An arginine on a helix of RuvC, the bacterial enzyme that cuts Holliday junctions, was the landmark of this site. It offered both a charged tip and a long nonpolar stem, with tyrosines and an acidic strand residue nearby. The binder was a 63-residue helical miniprotein. Every structure and binding verdict here came from computation, and none from measurement.

RuvC target: MLILGIDPGTQILGYSLLQYEPDAKPQLLLMDVLYLKRIAEFKLRLRKIFDSTLRIIDGYHPDHLAVEAPFVGKNVQSMLKLGKAQGVAIAAALSRDLSYSEYEPAAVKQRVTGNGVASKEQVASVVRSIFDIDSQPRYFDATDALSVAYACYLEQTDPLSDVRKQLRTASHKRPHRASWSDFVSQHPEMKT

Starting binder: MPEEYEIKRSKAVEEGNYEKAAEIAAKQDDFVLAQIYLMKYKNPKKKELLEELRQIAEEKSEQ

In the starting model, the binder's third helix and the loop before it lay against the target helix bearing that arginine, R55. The binder's fourth helix ran past target D32, Y35 and R38. Each mutant was made from, and compared with, the best design so far, called the reference.

## Mutant 1: E62D

With E62D, the predicted complex stayed about as strong as before. Neither the glutamate nor the shorter aspartate made a lasting target contact from this spot at the end of the fourth helix. The charge was the same too, and the reference stood.

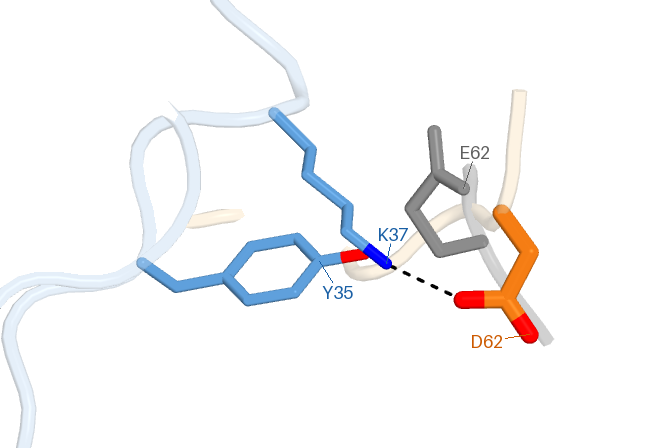
E62D near target Y35 and K37, with the old side chain gray, the new one orange and target residues blue. Only one of the repeated predictions is pictured each time, with dashes for its possible hydrogen bonds; the text goes by what most predictions agree on, which may be fewer bonds.

## Mutant 2: Q63W

Predicted binding, given Q63W, stayed level. The binder's terminal glutamine had no regular partner, and tryptophan only grazed target K37 and R38. A large ring on a loose chain end probably buried too little surface to matter, and the swap was not kept.

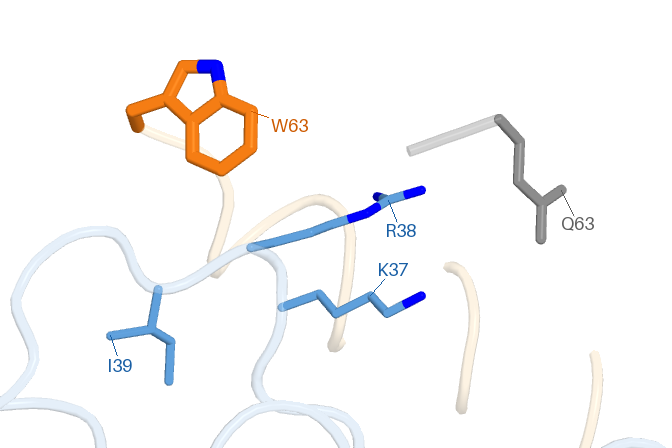
Q63W with target K37, R38 and I39, the old binder overlaid on the new pose.

## Mutant 3: K20V, Q35E, M39N

The expected affinity for K20V, Q35E and M39N together fell sharply. The mutant had no reliable modelled placement and was discarded. In the reference, the binder's Q35, on the third helix, hydrogen-bonded to target Y15, D32 and Y60 and rested against Y15 and L30. Binder M39 lay on target Y60, while K20, on the second helix, was off the interface.

Glutamate lacks glutamine's hydrogen-bond donor and would put a negative charge beside target D32. Asparagine would give Y60 less nonpolar surface than methionine did. Either could have hurt, but the swaps were not tested separately.

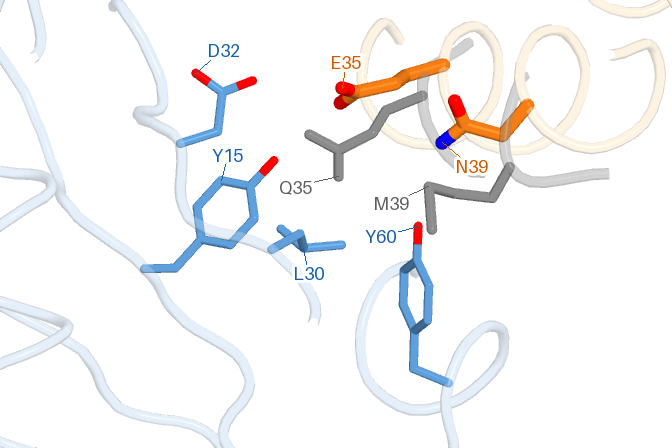
Q35E and M39N with target Y15, L30, D32 and Y60.

## Mutant 4: E62A

E62A left the modelled complex about as stable as it had been. Alanine settled against target R38, where glutamate had held no contact. Binder D29 gained a salt bridge to target K48 and binder S61 met target I39, while binder E58 lost its hydrogen bond to the backbone of target Y35. These shifts brought no net gain, so E62 stayed.

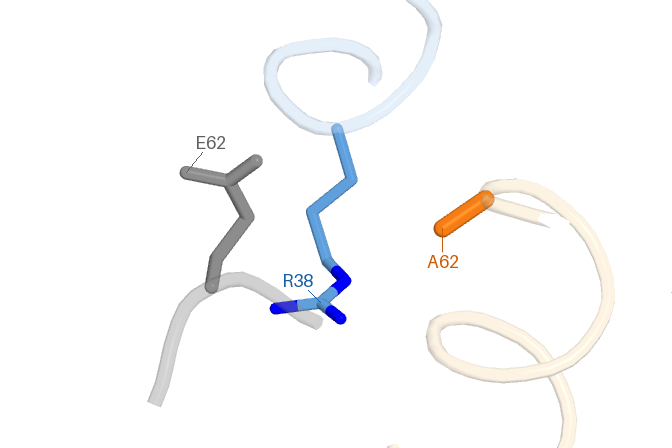
E62A and target R38, with the old binder superimposed on the new pose.

## Mutant 5: L33A, K60R

Given L33A and K60R, computed binding dropped, and the mutant was set aside without a trustworthy pose. Binder L33, on the third helix, had lain against target R55, whereas K60, on the fourth, had only brushed target R38. Trimming leucine to a methyl group would uncover the arginine's stem. That seemed the likelier cause, although K60R could not be excluded.

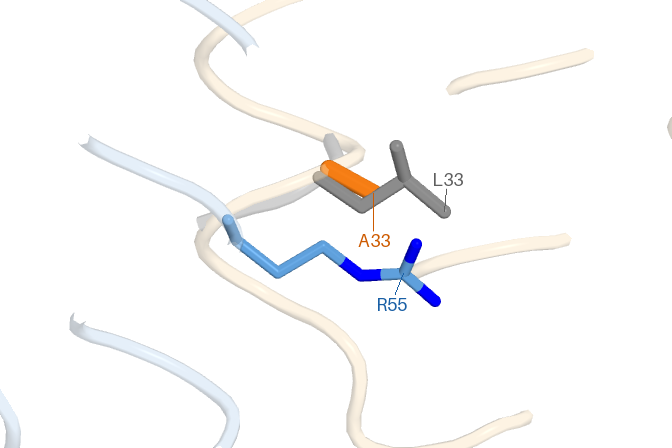
L33A beside target R55, with the mutant placed on the earlier design's pose.

## Mutant 6: D29V

Predicted affinity for D29V was essentially unaltered. This binder loop residue hydrogen-bonded to target K48 through its backbone, which valine did as well as aspartate. Binder E58 again lost its bond to the backbone of target Y35, without evident cost. The acid at position 29 appeared dispensable, but the reference was retained.

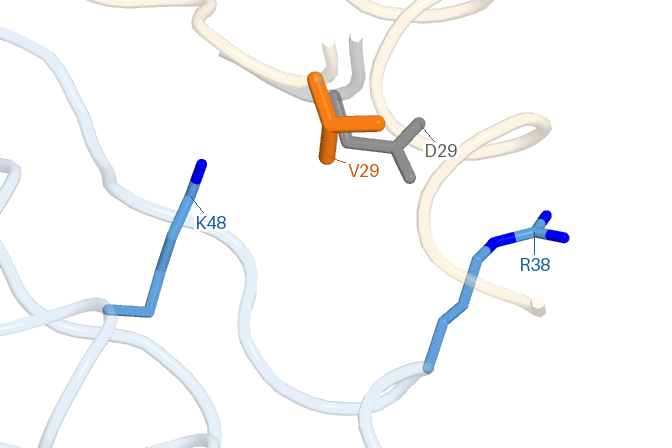
D29V with target R38 and K48.

## Mutant 7: D30Y

Owing to D30Y, the predicted complex weakened greatly. Binder D30, in the loop leading into the third helix, had formed a salt bridge with target R55. With tyrosine there, no dependable pose emerged. A bulky neutral ring could not replace that charge pairing, and may also have disturbed the start of the helix. Unlike its neighbor D29, this aspartate seemed to matter for its side chain, and it stayed.

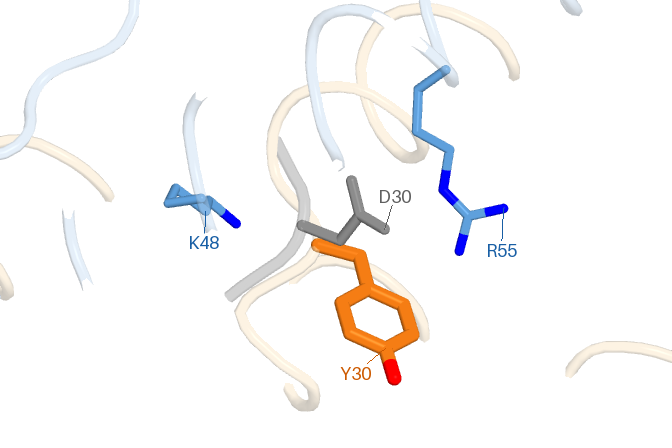
D30Y with target K48 and R55, the mutant overlaid on the earlier design's pose.

## Mutant 8: F31Y

Modelled binding to the target rose with F31Y. The phenylalanine, early in the binder's third helix, had only skimmed target Y15, D32 and V33. Tyrosine pressed against D32 and hydrogen-bonded to it. The added hydroxyl plausibly gave a well-placed ring a way to engage the acidic strand. This mutant became the reference.

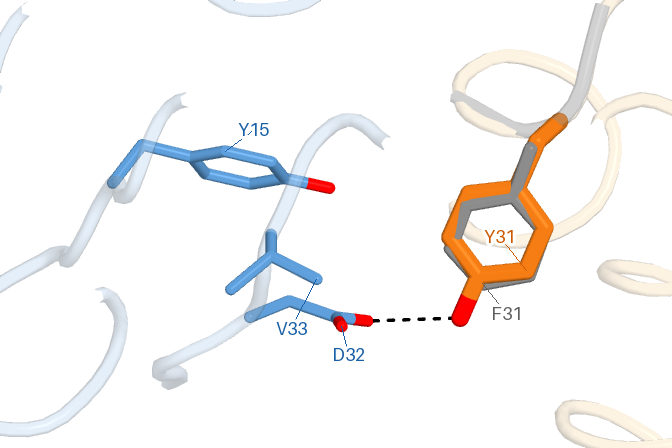
F31Y with target Y15, D32 and V33.

## Mutant 9: E58T

The expected affinity for E58T was lower. Binder E58, on the fourth helix, had lain against target Y35 and hydrogen-bonded to its backbone, while its own backbone bonded to target R38. Threonine touched both residues but lost the hydrogen bonds. Neighboring E59 also lost its contact with Y35 and its salt bridge to target R138.

The bond to Y35 had vanished harmlessly before, so it was unlikely to be the whole explanation. A short, branched, uncharged residue may have seated this stretch of helix less well. E58 was kept.

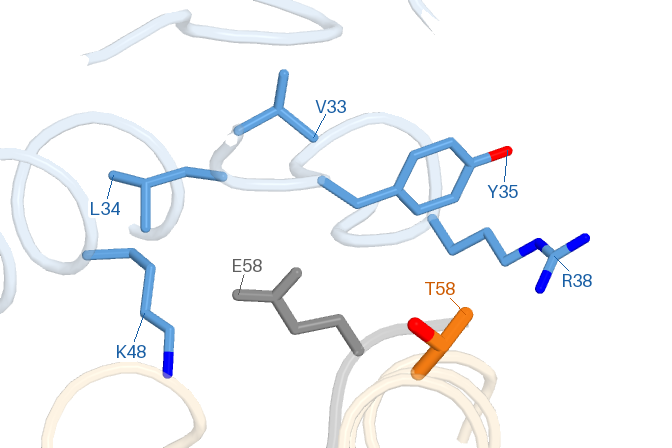
E58T with target V33, L34, Y35, R38 and K48.

## Mutant 10: E59L

Owing to E59L, the computed complex strengthened. Glutamate on the binder's fourth helix had touched target Y35, paired with R138 and hydrogen-bonded to Y139, yet leucine made no persistent target contact. Those losses did not explain the gain. In the resulting model, binder E58 held the salt bridge to R138, so one acid here may have sufficed. L59 was carried forward.

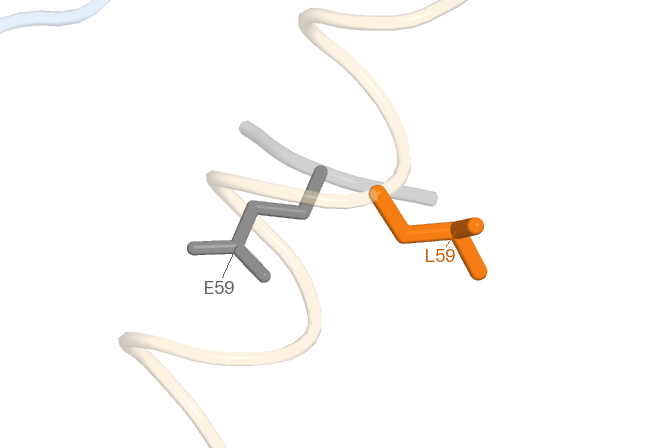
E59L, with the old binder overlaid on the new pose and no target residue near enough to draw.

## Mutant 11: M39R, A57N, E58D

Predicted binding, given M39R, A57N and E58D, dropped steeply. At binder position 39, arginine still lay on target Y60 but lacked methionine's contact with target L30, which binder Q35 also lost. On the fourth helix, N57 rested on target Y35 as alanine had. D58 hydrogen-bonded to Y35 but gave up glutamate's packing on Y35 and R138 and its salt bridge to R138.

Binder S61 gained a hydrogen bond to target Y139 and binder E62 touched R138, without making up the difference. A shorter acid and poorer cover for L30 were both plausible causes, and none of the swaps was kept.

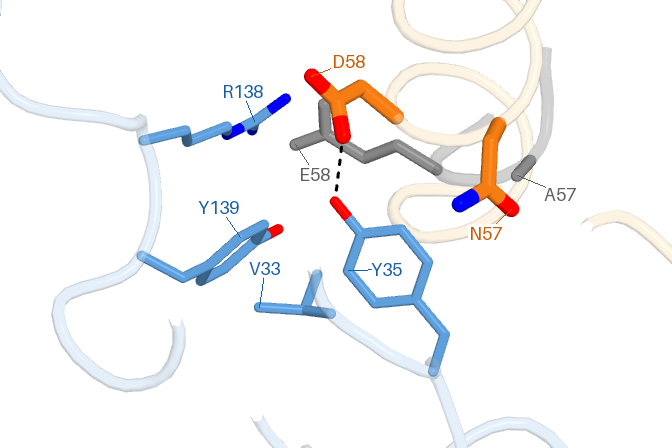
E58D and A57N with target V33, Y35, R138 and Y139.

## Mutant 12: D30Q, L33W, Q35V

For D30Q, L33W and Q35V combined, modelled affinity was severely compromised. No credible pose remained, and the mutant was dropped. Glutamine removed the charge that had paired with target R55, and tryptophan put a much larger group where leucine had met that arginine. Valine could not reproduce binder Q35's hydrogen bonds to target Y15, D32 and Y60. Any of these might have been enough.

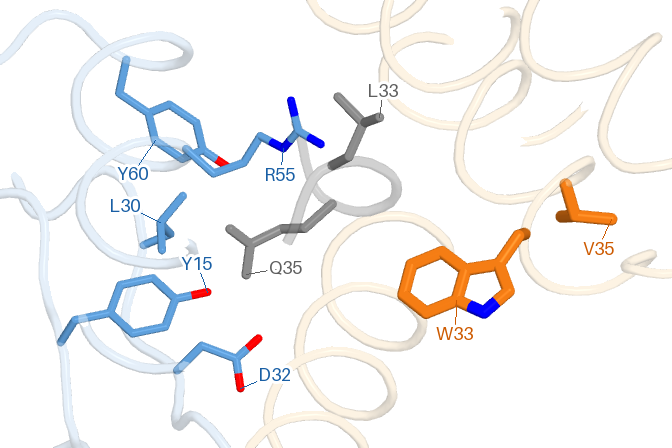
Q35V and L33W with target Y15, L30, D32, R55 and Y60, the mutant set on the earlier design's pose.

## Mutant 13: R54W, A57I

With R54W and A57I, both on the fourth helix, the predicted complex weakened. Binder R54 had formed a salt bridge with target D32, and tryptophan instead spread over target V33, Y35 and R138. Isoleucine lost alanine's contact with Y35 and merely grazed target R38, while binder E58 also came off Y35. The added nonpolar bulk apparently did not repay the lost charge pair and altered fit, though the blame could not be divided. The reference stood.

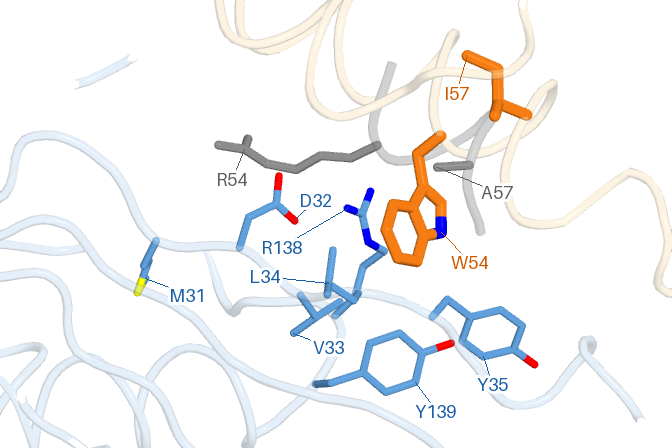
R54W and A57I with target M31, D32, V33, L34, Y35, R138 and Y139.

## Mutant 14: I24L, I36V, K60A

Computed binding, given I24L, I36V and K60A, rose. Binder position 24, on the second helix, stayed clear of the target, and A60 brushed target R38 much as lysine had. On the third helix, V36 kept isoleucine's contacts with target G59 and Y60 but no longer reached R55.

A smaller side chain may have nestled better against the glycine, and removing a lysine near R38 may have eased repulsion. No swap could be credited alone, and all three entered the reference.

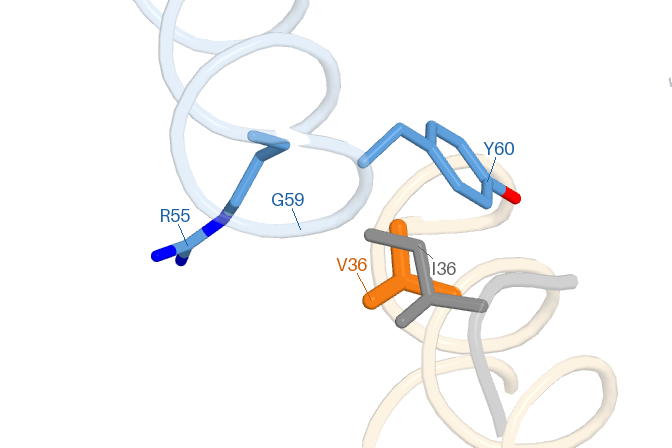
I36V with target R55, G59 and Y60.

## Mutant 15: E52K, Q55K

The predicted affinity for E52K with Q55K improved. Both positions lay on the binder's fourth helix and had no lasting target contact before or after. The salt bridge from nearby binder R54 to target D32, seen in earlier models, was re-established. The lysines may have acted indirectly, through overall charge or the helix's position, and both were carried forward.

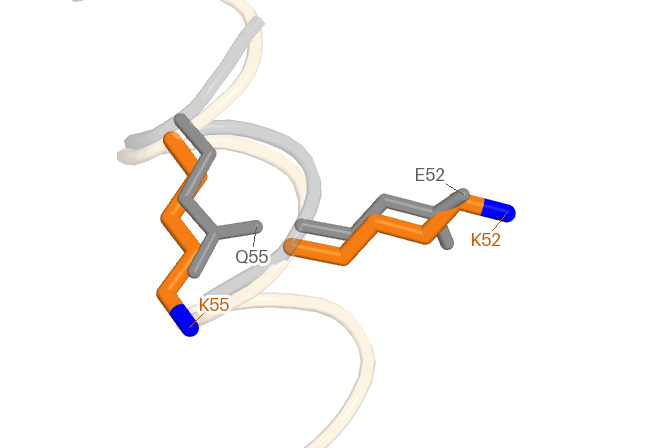
E52K and Q55K, with no target residue close enough to be shown.

## Mutant 16: L33F

Owing to L33F alone, the modelled complex weakened drastically and had no convincing pose. Leucine had fitted against target R55, and a wider, rigid ring probably could not occupy the same space. Together with the alanine and tryptophan mutants, which carried other swaps, this suggested a narrow tolerance for size and shape. L33 stayed.

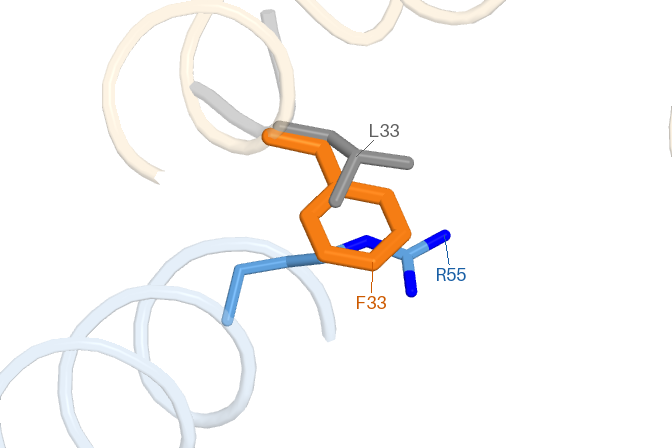
L33F beside target R55.

## The resulting design

The best design overall was mutant 15, carrying I24L, F31Y, I36V, E52K, Q55K, E59L and K60A. Its predicted binding was far better than the starting binder's, and its interface was modelled with confidence.

Final binder: MPEEYEIKRSKAVEEGNYEKAAELAAKQDDYVLAQVYLMKYKNPKKKELLEKLRKIAELASEQ

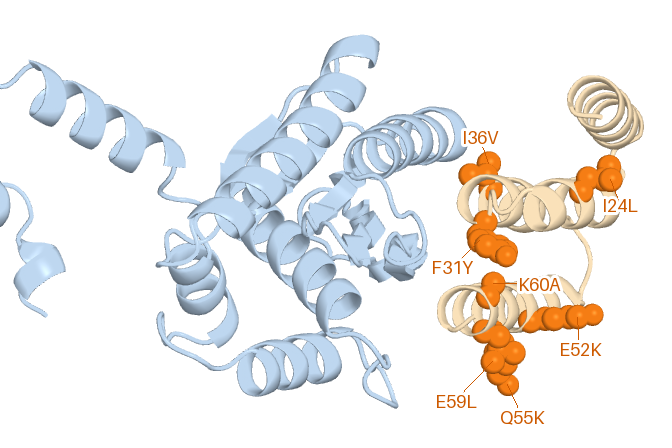
The whole final complex, with the target pale blue, the binder pale orange and side chains that differ from the start as orange spheres.

## What the site asked of a binder

At target R55, the predictions favored an aspartate at binder position 30 for the charged tip and a leucine at 33 alongside it, supported by V32 against target R55 and I56. An aromatic swap at either 30 or 33 was very costly even on its own. Further along, they favored a small nonpolar residue at 36 over target G59 and Y60, methionine at 39 on Y60, and glutamine at 35 to hydrogen-bond with Y15, D32 and Y60. These three preferences rested on combined swaps.

Around target D32, the models favored arginine at binder 54, also judged from a combined swap, and tyrosine at 31, although the tyrosine's hydrogen bond did not persist in the final interface. Target Y35 was met by the small A57 and S61 and by E58, which joined E62 in pairing with target R138. Binder positions 29, 62 and 63 tolerated the swaps tried.

The predictions argued against disturbing the partners of R55, shortening E58, or trading the charge pair at D32 for bulk. They favored preserving that core while refining its edges, where several gains came from residues with little or no target contact.